Ribosomal RNA large subunit methyltransferase H is a bacterial enzyme that methylates ribosomal RNA, and the target here was the version from Holospora. The site spanned helix, strand and loop, and the binder was a 117-residue nanobody.

Target sequence: MIRWTIYAGGKIKSPWDDVCKTYLKRLGSLVVLQEIEGKQWKRIIKLKSQIWVVLDHKGVQYSSQDLWKKLDTLMPHHLCFFIGESYGIPEYILDQSNEMWSFGLMTWPHIFARAMLLEQLYRKILAQTNHPYSCT

Starting nanobody: EVQLVESGGGLVQPGRSLTLSCAASGSVDSLNALGWYRQAPGKQRELVAAIQSGETTYADSVKGRFTISRDNAKNSIYLQMNSLRPEDTALYYCARLFNLNGPARFWGQGTQVTVSS

Here is the predicted structure of the unmutated complex.
């Protein structure tokens, strides 16, 4: 069952797409990532069971452990993450969003934001199994 | 769209109490964060209190004196302001935030609270 959907603006190329593909493979059916361009943003419809989370430097910053606790408190909702490209997140998405999270005060290229999100979701899953990679 | 309508402001003496109300409508549900901000003359708007899914946060200057509450059936929030001081004088705004400690997205028109002898 899909737990997390990532809507990411624009397309990415090697080597950055290789990093994302690795984490997507490790996460398996728990995560789907869709690359969104132009008018496709307006075709995304919010379902009542969903929580929409925008990733933006103005959002709330969490430590990894606090992020994992936040993910737990949002269960059982289907989380949809939104990562913009150079032009940001459309107002249509922002108006409907429940949460805004940040990976820090610096502005990060959307390419890195995808990889950082996927890595954190992977660590969350490993923390549930006490895997050594999750220890921090 | 989102509409936020504040009420309950007024002139009160120091040490007295007031309750502000905010009715939310449009794209606002129980999962959205709602809160109160205030702006005194010549100052920037500051967070007073916010609530999301039963969790609350307060500005240090109002802790112990103000209480935020929410009625999901009426899609409304309230700010109980006790032990009011002259420095609490401000225009109070209802807001819809992205999350409990996140930025505001939508604002109400404001309701004036004046604390004076």
């Amino acid at each position: 069952m899909i737990r997390w959907t990532i809507y990411a603006g624009g397309k990415i190329k090697s080597p950055w797409d290789d990093v994302c593909k690795t984490y997507l493979k490790r996460l398996g059916s728990l995560v789907v990532l869709q690359e969104i361009e132009g008018k496709q943003w307006k075709r995304i419809i919010k379902l009542k069971s969903q929580i929409w989370v925008v990733l933006d430097h103005k959002g709330v910053q969490y430590s990894s452990q606090d992020l994992w606790k936040k993910l737990d408190t949002l269960m059982p909702h289907h989380l949809c993450f939104f990562i913009g490209e150079s032009y940001g997140i459309p107002e249509y998405i922002l108006d409907q969003s429940n949460e805004m999270w940040s990976f820090g005060l610096m502005t990060w290229p959307h390419i890195f934001a995808r990889a950082m999100l996927l890595e954190q979701l992977y660590r969350k899953i490993l923390a549930q199994t006490n895997h050594p990679y999750s220890c921090t | 769209e989102v509409q936020l309508v504040e009420s309950g402001g007024g002139l009160v003496q120091p040490g007295r109490s007031l309750t502000l109300s905010c009715a939310a409508s449009g794209s606002v549900d129980s999962l959205n964060a709602l809160g109160w901000y205030r702006q005194a003359p010549g100052k920037q708007r500051e967070l007073v209190a916010a609530i999301q899914s039963g969790e609350t946060t307060y500005a240090d200057s109002v802790k112990g004196r103000f209480t935020i509450s929410r009625d999901n059936a009426k899609n409304s929030i309230y700010l109980q302001m006790n032990s009011l001081r002259p420095e609490d004088t401000a225009l109070y705004y209802c807001a819809r935030l992205f999350n409990l400690n996140g930025p505001a997205r939508f604002w109400g028109q404001g309701t004036q609270v004046t604390v004076s002898s």

The site centered on target residues E91 to M100, with I51, V60 and H77 nearby. Numbering runs sequentially along each chain, without an antibody scheme. Every structure and effect described here came from computational prediction, and none was measured. Each trial modified the best design so far, called the parent.

Trial 1 made N99->G in the binder's CDR3 loop, where asparagine rested against target V60 and E99 and hydrogen-bonded to the M100 backbone. With this mutation, the predicted association improved greatly, and the variant became the parent. Glycine formed a backbone-to-backbone hydrogen bond with target N98, and binder R96 gained a bond to the target L94 backbone. Removing the side chain probably let the loop settle into a better fit.

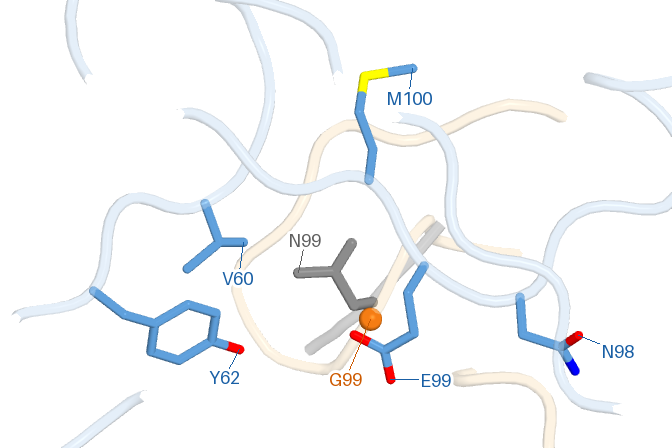
Binder N99->G is shown with the old side chain in gray, the new residue in orange, and target V60, N98, E99 and M100 in blue. In every panel, a dashed line is a polar contact in that particular model; the text goes by what most predictions agree on, which may be fewer bonds.

Trial 2 paired L31->Y in CDR1 with R96->K in CDR3. The leucine touched target I51 and H77, while the arginine hydrogen-bonded to the backbone of target L94, D95 and S97. Carrying both mutations, the binder was predicted to bind like the parent, which stayed. Tyrosine kept only H77 and lysine only D95. New contacts from binder S27 and N32 to target Q96 and S97, respectively, may have compensated.

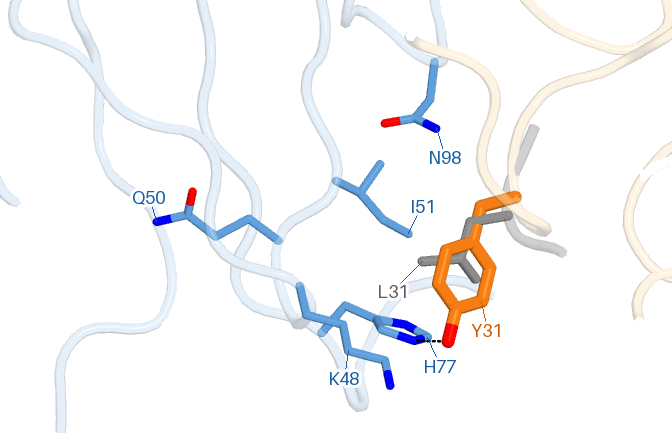
Binder L31->Y is shown with target I51, H77 and N98.

Trial 3 tested P103->G, removing a CDR3 proline that lay against target M100. When this was modeled, the complex was essentially unaffected, and the parent was kept. Glycine made no lasting contact, and binder R96 lost its bond to target L94, suggesting that neither interaction was essential.

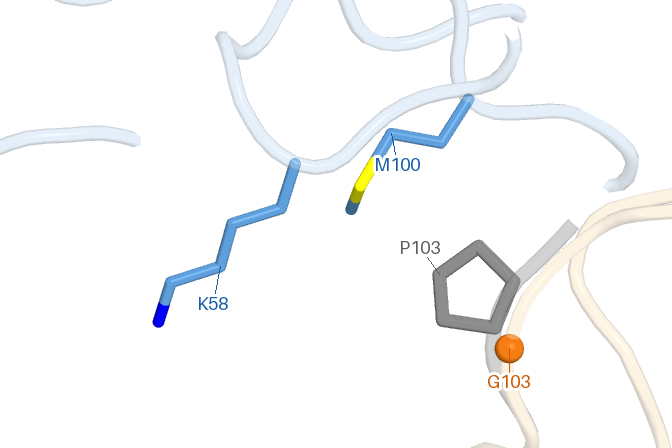
Binder P103->G is shown with target K58 and M100.

Trial 4 made N101->G at a CDR3 position that only grazed target V60. The mutation was a predicted improvement for binding and was carried forward. Glycine also just grazed V60, so the contacts did not explain the gain. It may have eased the turn of the loop.

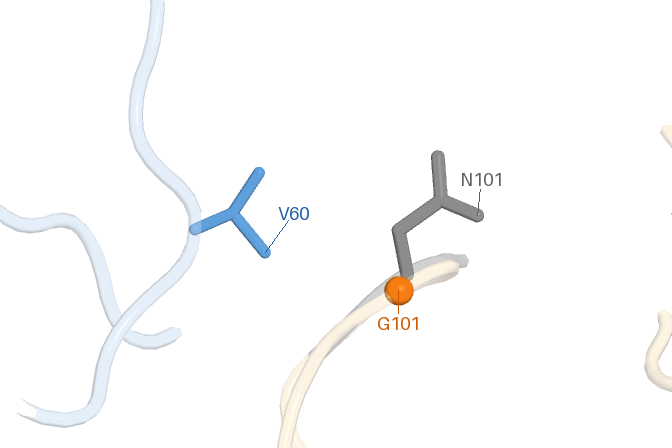
Binder N101->G is shown beside target V60.

Trial 5 tried R105->Y in CDR3, where arginine lay against target L94 and formed a salt bridge with D95. With tyrosine, the modeled association deteriorated. The ring touched both residues and hydrogen-bonded to D95, but a bulky neutral group apparently suited this acidic spot less than the flexible, charged arginine.

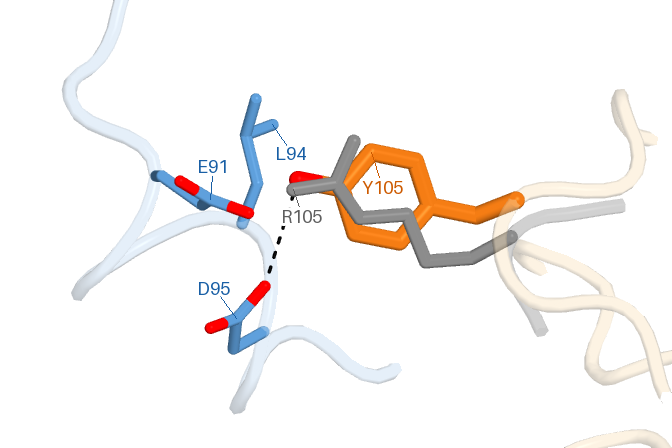
Binder R105->Y is shown with target E91, L94 and D95.

Trial 6 introduced Q52->K in CDR2, replacing a glutamine that hydrogen-bonded to target E99. Carrying lysine, the binder was expected to bind worse than the parent. It gained a salt bridge with E99 but brought its positive charge close to target K70, and that repulsion likely outweighed the attraction.

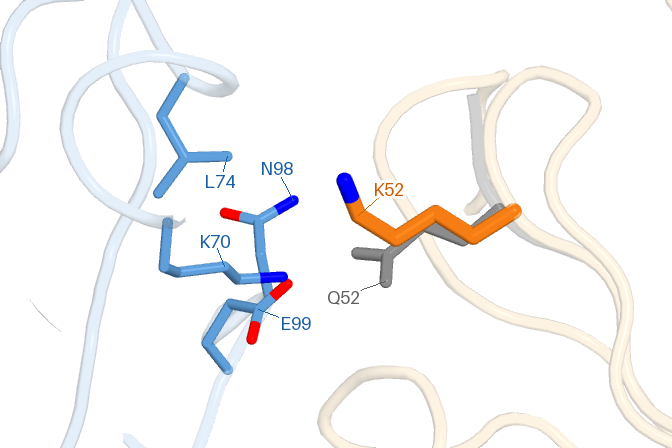
Binder Q52->K is shown with target K70 and E99.

Trial 7 returned to the arginine contacting target L94 and D95, with R105->H. The modeled complex was about as stable as before, and arginine stayed. Histidine still touched L94 and hydrogen-bonded to D95. Tyrosine had done that too, so the smaller ring may simply have fitted more comfortably.

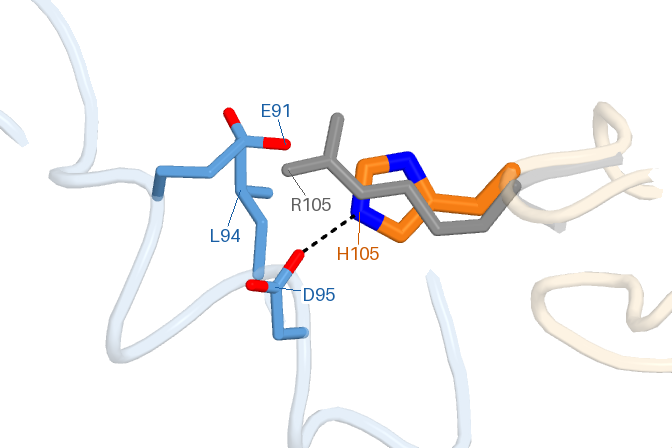
Binder R105->H is shown with target E91, L94 and D95.

Trial 8 combined F98->R and G99->I in CDR3. The phenylalanine nestled against target L94, S97, E99 and M100, and the glycine made the backbone bond to target N98. Together they were a large setback for predicted binding, and the nanobody could no longer be placed reliably on the target. Lost aromatic packing, crowding at binder position 99, or both could have been responsible.

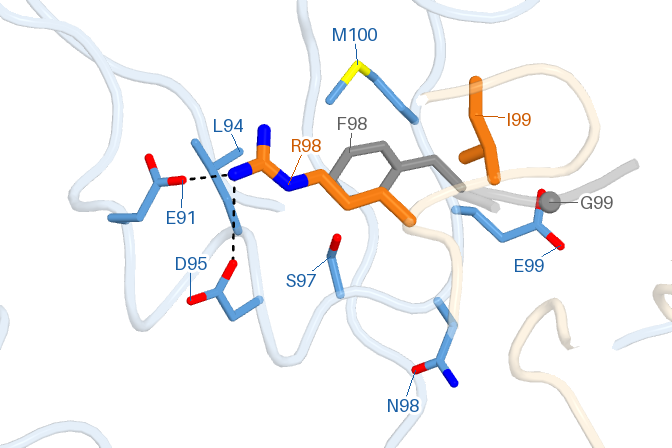
Binder F98->R and G99->I are shown with target L94, S97, N98, E99 and M100.

Trial 9 made F106->N, replacing a CDR3 ring that leaned on target D95. With asparagine, the predicted association held, and the parent was unchanged. The new side chain hardly reached D95, and binder R96 lost its bond to that residue, while binder F98 gained a backbone bond with target M100. These shifts may have canceled out.

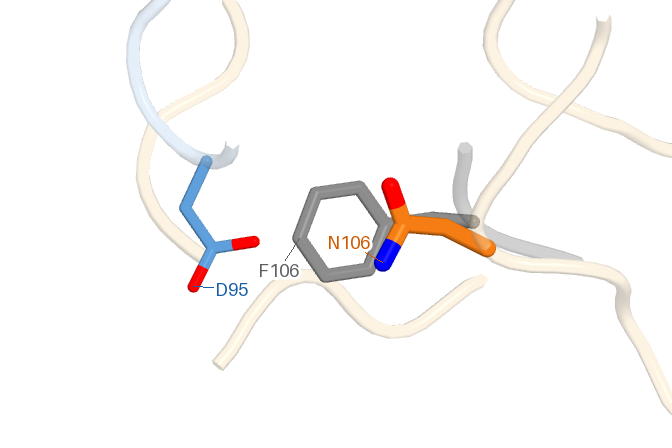
Binder F106->N is shown beside target D95.

Trial 10 joined L31->I, at the contact with target I51 and H77, to F98->W, at the contact with target L94, S97, E99 and M100. Carrying the pair, the binder was predicted to bind worse than the parent. Both positions kept their partners, and tryptophan added hydrogen bonds to the L94 and S97 backbone, but binder R105 lost its packing against L94. The larger ring may have displaced it, although neither mutation was tested alone.

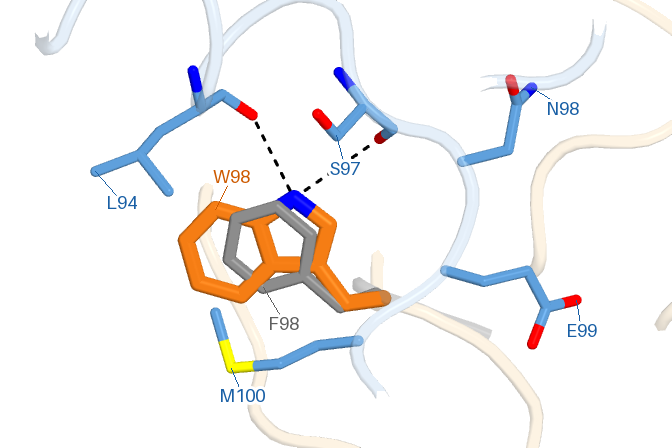
Binder F98->W is shown with target L94, S97, E99 and M100.

Trial 11 tested L31->N on the same leucine beside target I51 and H77. When it was modeled, the complex was about equally stable, so leucine remained. Asparagine touched only I51, which suggested that a hydrophobic side chain was optional here.

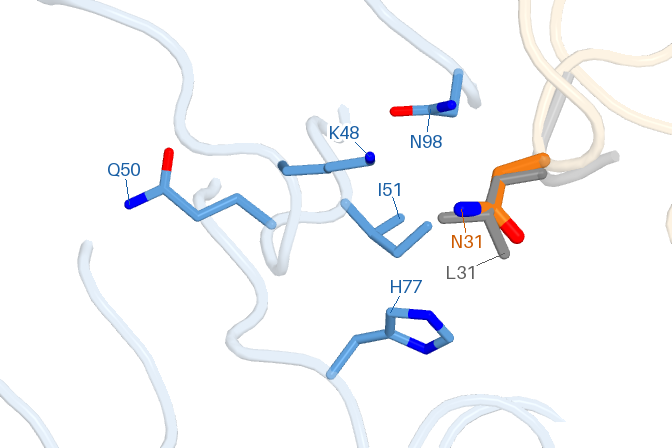
Binder L31->N is shown with target I51, H77 and N98.

Trial 12 made F98->K, removing the ring that sat against target L94, S97, E99 and M100. This was a setback for computed binding. Lysine hydrogen-bonded to L94, S97 and the M100 backbone, and still touched E99 and M100. The added bonds apparently could not pay for losing a broad nonpolar surface and partly burying a charge.

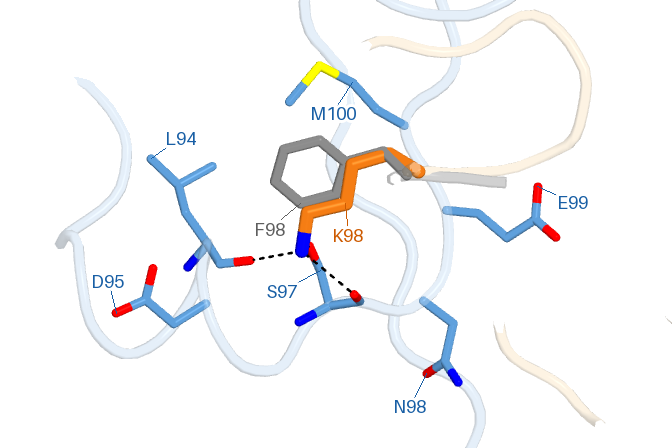
Binder F98->K is shown with target L94, S97, E99 and M100.

Trial 13 tried R105->V at the arginine that engaged target L94 and D95. With valine, the predicted association deteriorated sharply. No stable contact with the target remained at this position. Unlike histidine or tyrosine, valine offered no polar group for D95 and was probably too short to reach L94.

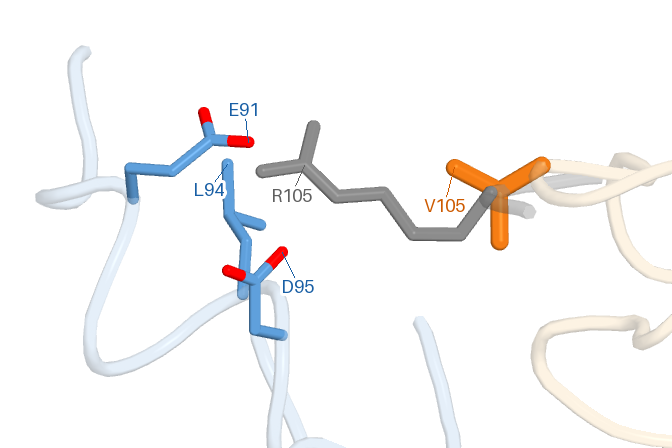
Binder R105->V is shown with target E91, L94 and D95.

Trial 14 paired N32->H in CDR1 with L100->I in CDR3. The asparagine only brushed target S97 and N98, as the leucine did V60. Carrying both, the binder was predicted to bind better than the parent and replaced it. Histidine hydrogen-bonded to the target Q96 backbone and rested on N98, while isoleucine remained marginal. The contacts pointed toward histidine, but no variant separated the two effects.

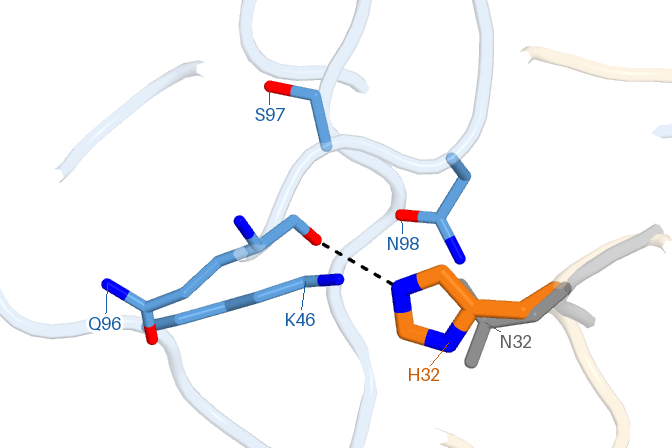
Binder N32->H is shown with target Q96, S97 and N98.

Trial 15 made P103->Q at the proline against target M100. The modeled complex was neither clearly stabilized nor destabilized, and proline stayed. Glutamine merely skimmed target K58, and binder R96 lost its bond to target L94. As with glycine, the proline's contact appeared dispensable.

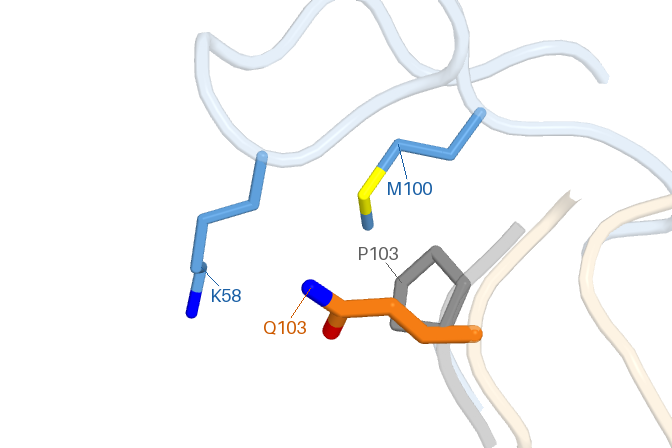
Binder P103->Q is shown with target K58 and M100.

Trial 16 tested L31->F, where leucine now touched target H77 and used its backbone to hydrogen-bond with N98. The mutation was neutral for predicted binding and was not kept. Phenylalanine reached target I51 and H77, binder D29 gained a salt bridge with target K46 and a hydrogen bond to N98, and binder H32 bonded to the target S97 backbone. Why these additions brought no gain was unclear.

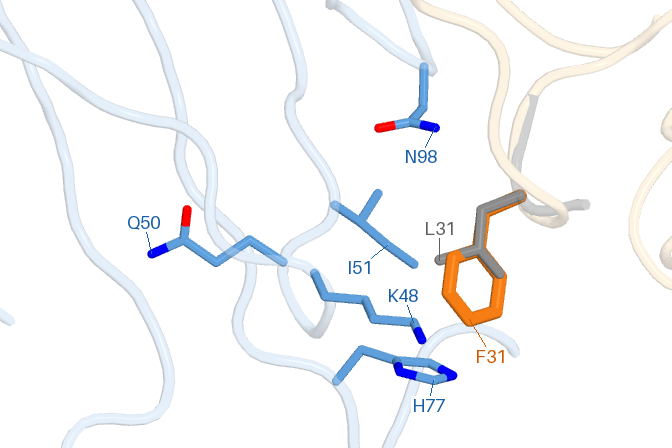
Binder L31->F is shown with target I51, H77 and N98.

Trial 17 made F98->Y, adding a hydroxyl to the ring against target L94, S97, E99 and M100. With tyrosine, the computed association held, and the parent stood. The ring kept its partners and bonded to the L94 backbone, perhaps offsetting the packing that binder P103 and R105 lost against target M100 and L94.

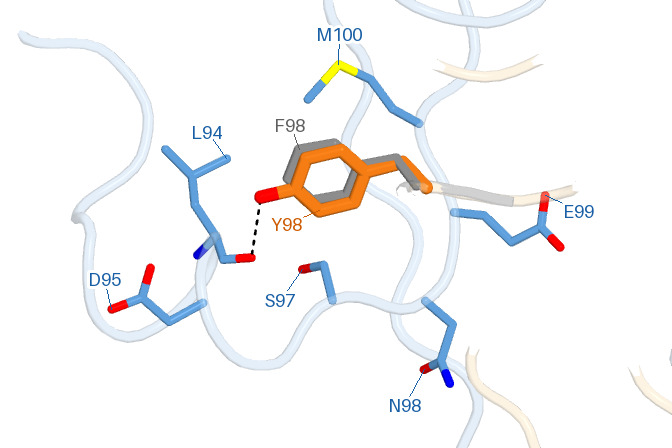
Binder F98->Y is shown with target L94, S97, E99 and M100.

Trial 18 combined L31->N and F98->Y, changing the leucine at target H77 and N98 and the ring at target L94, S97, E99 and M100. Carrying both, the binder was expected to bind like the parent, so neither was adopted. Asparagine touched target I51 and kept the backbone bond to N98. Tyrosine again bonded to L94, while binder R105 lost its packing there. Two mutations tolerated separately thus seemed compatible.

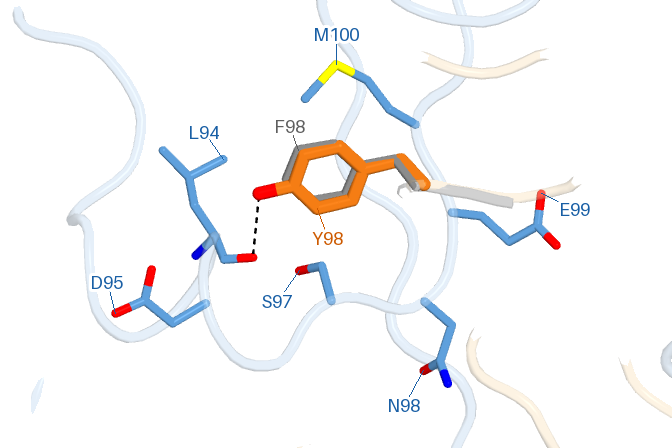
Binder F98->Y is shown among target L94, D95, S97, E99 and M100.

The best design overall came from trial 14 and carried N32->H, N99->G, L100->I and N101->G. It was predicted to bind far better than the start, with a confidently modeled interface.

Final sequence: EVQLVESGGGLVQPGRSLTLSCAASGSVDSLHALGWYRQAPGKQRELVAAIQSGETTYADSVKGRFTISRDNAKNSIYLQMNSLRPEDTALYYCARLFGIGGPARFWGQGTQVTVSS

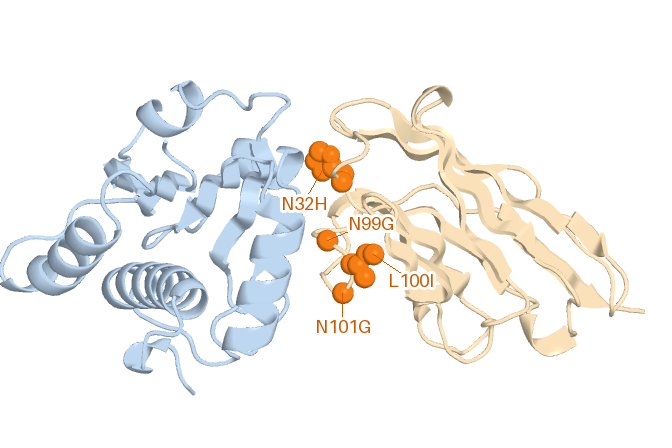
The whole final complex is shown with the target in pale blue, the binder in pale orange, and side chains that differ from the start as orange spheres.

The predictions favored a CDR3 fitted closely to the target stretch from L94 to M100. On the binder, that meant glycine at 99 for a backbone bond with target N98, another glycine at 101, and phenylalanine or tyrosine at 98. Binder position 105 needed to reach target L94 and offer D95 a polar partner. Arginine did both and also paired with target E91 in the final model, while histidine was a workable substitute. Binder R96 gripped the target backbone, neutral Q52 served target E99, and H32 was favored together with I100. Binder positions 31, 103 and 106 tolerated change.

The predictions disfavored lysine at binder position 52, near target K70, as well as lysine at binder position 98 and tyrosine or especially valine at 105. The pairs F98->R with G99->I and L31->I with F98->W were also best avoided. Extra hydrogen bonds or salt bridges seemed to offer little when a side chain's size or charge did not suit its surroundings.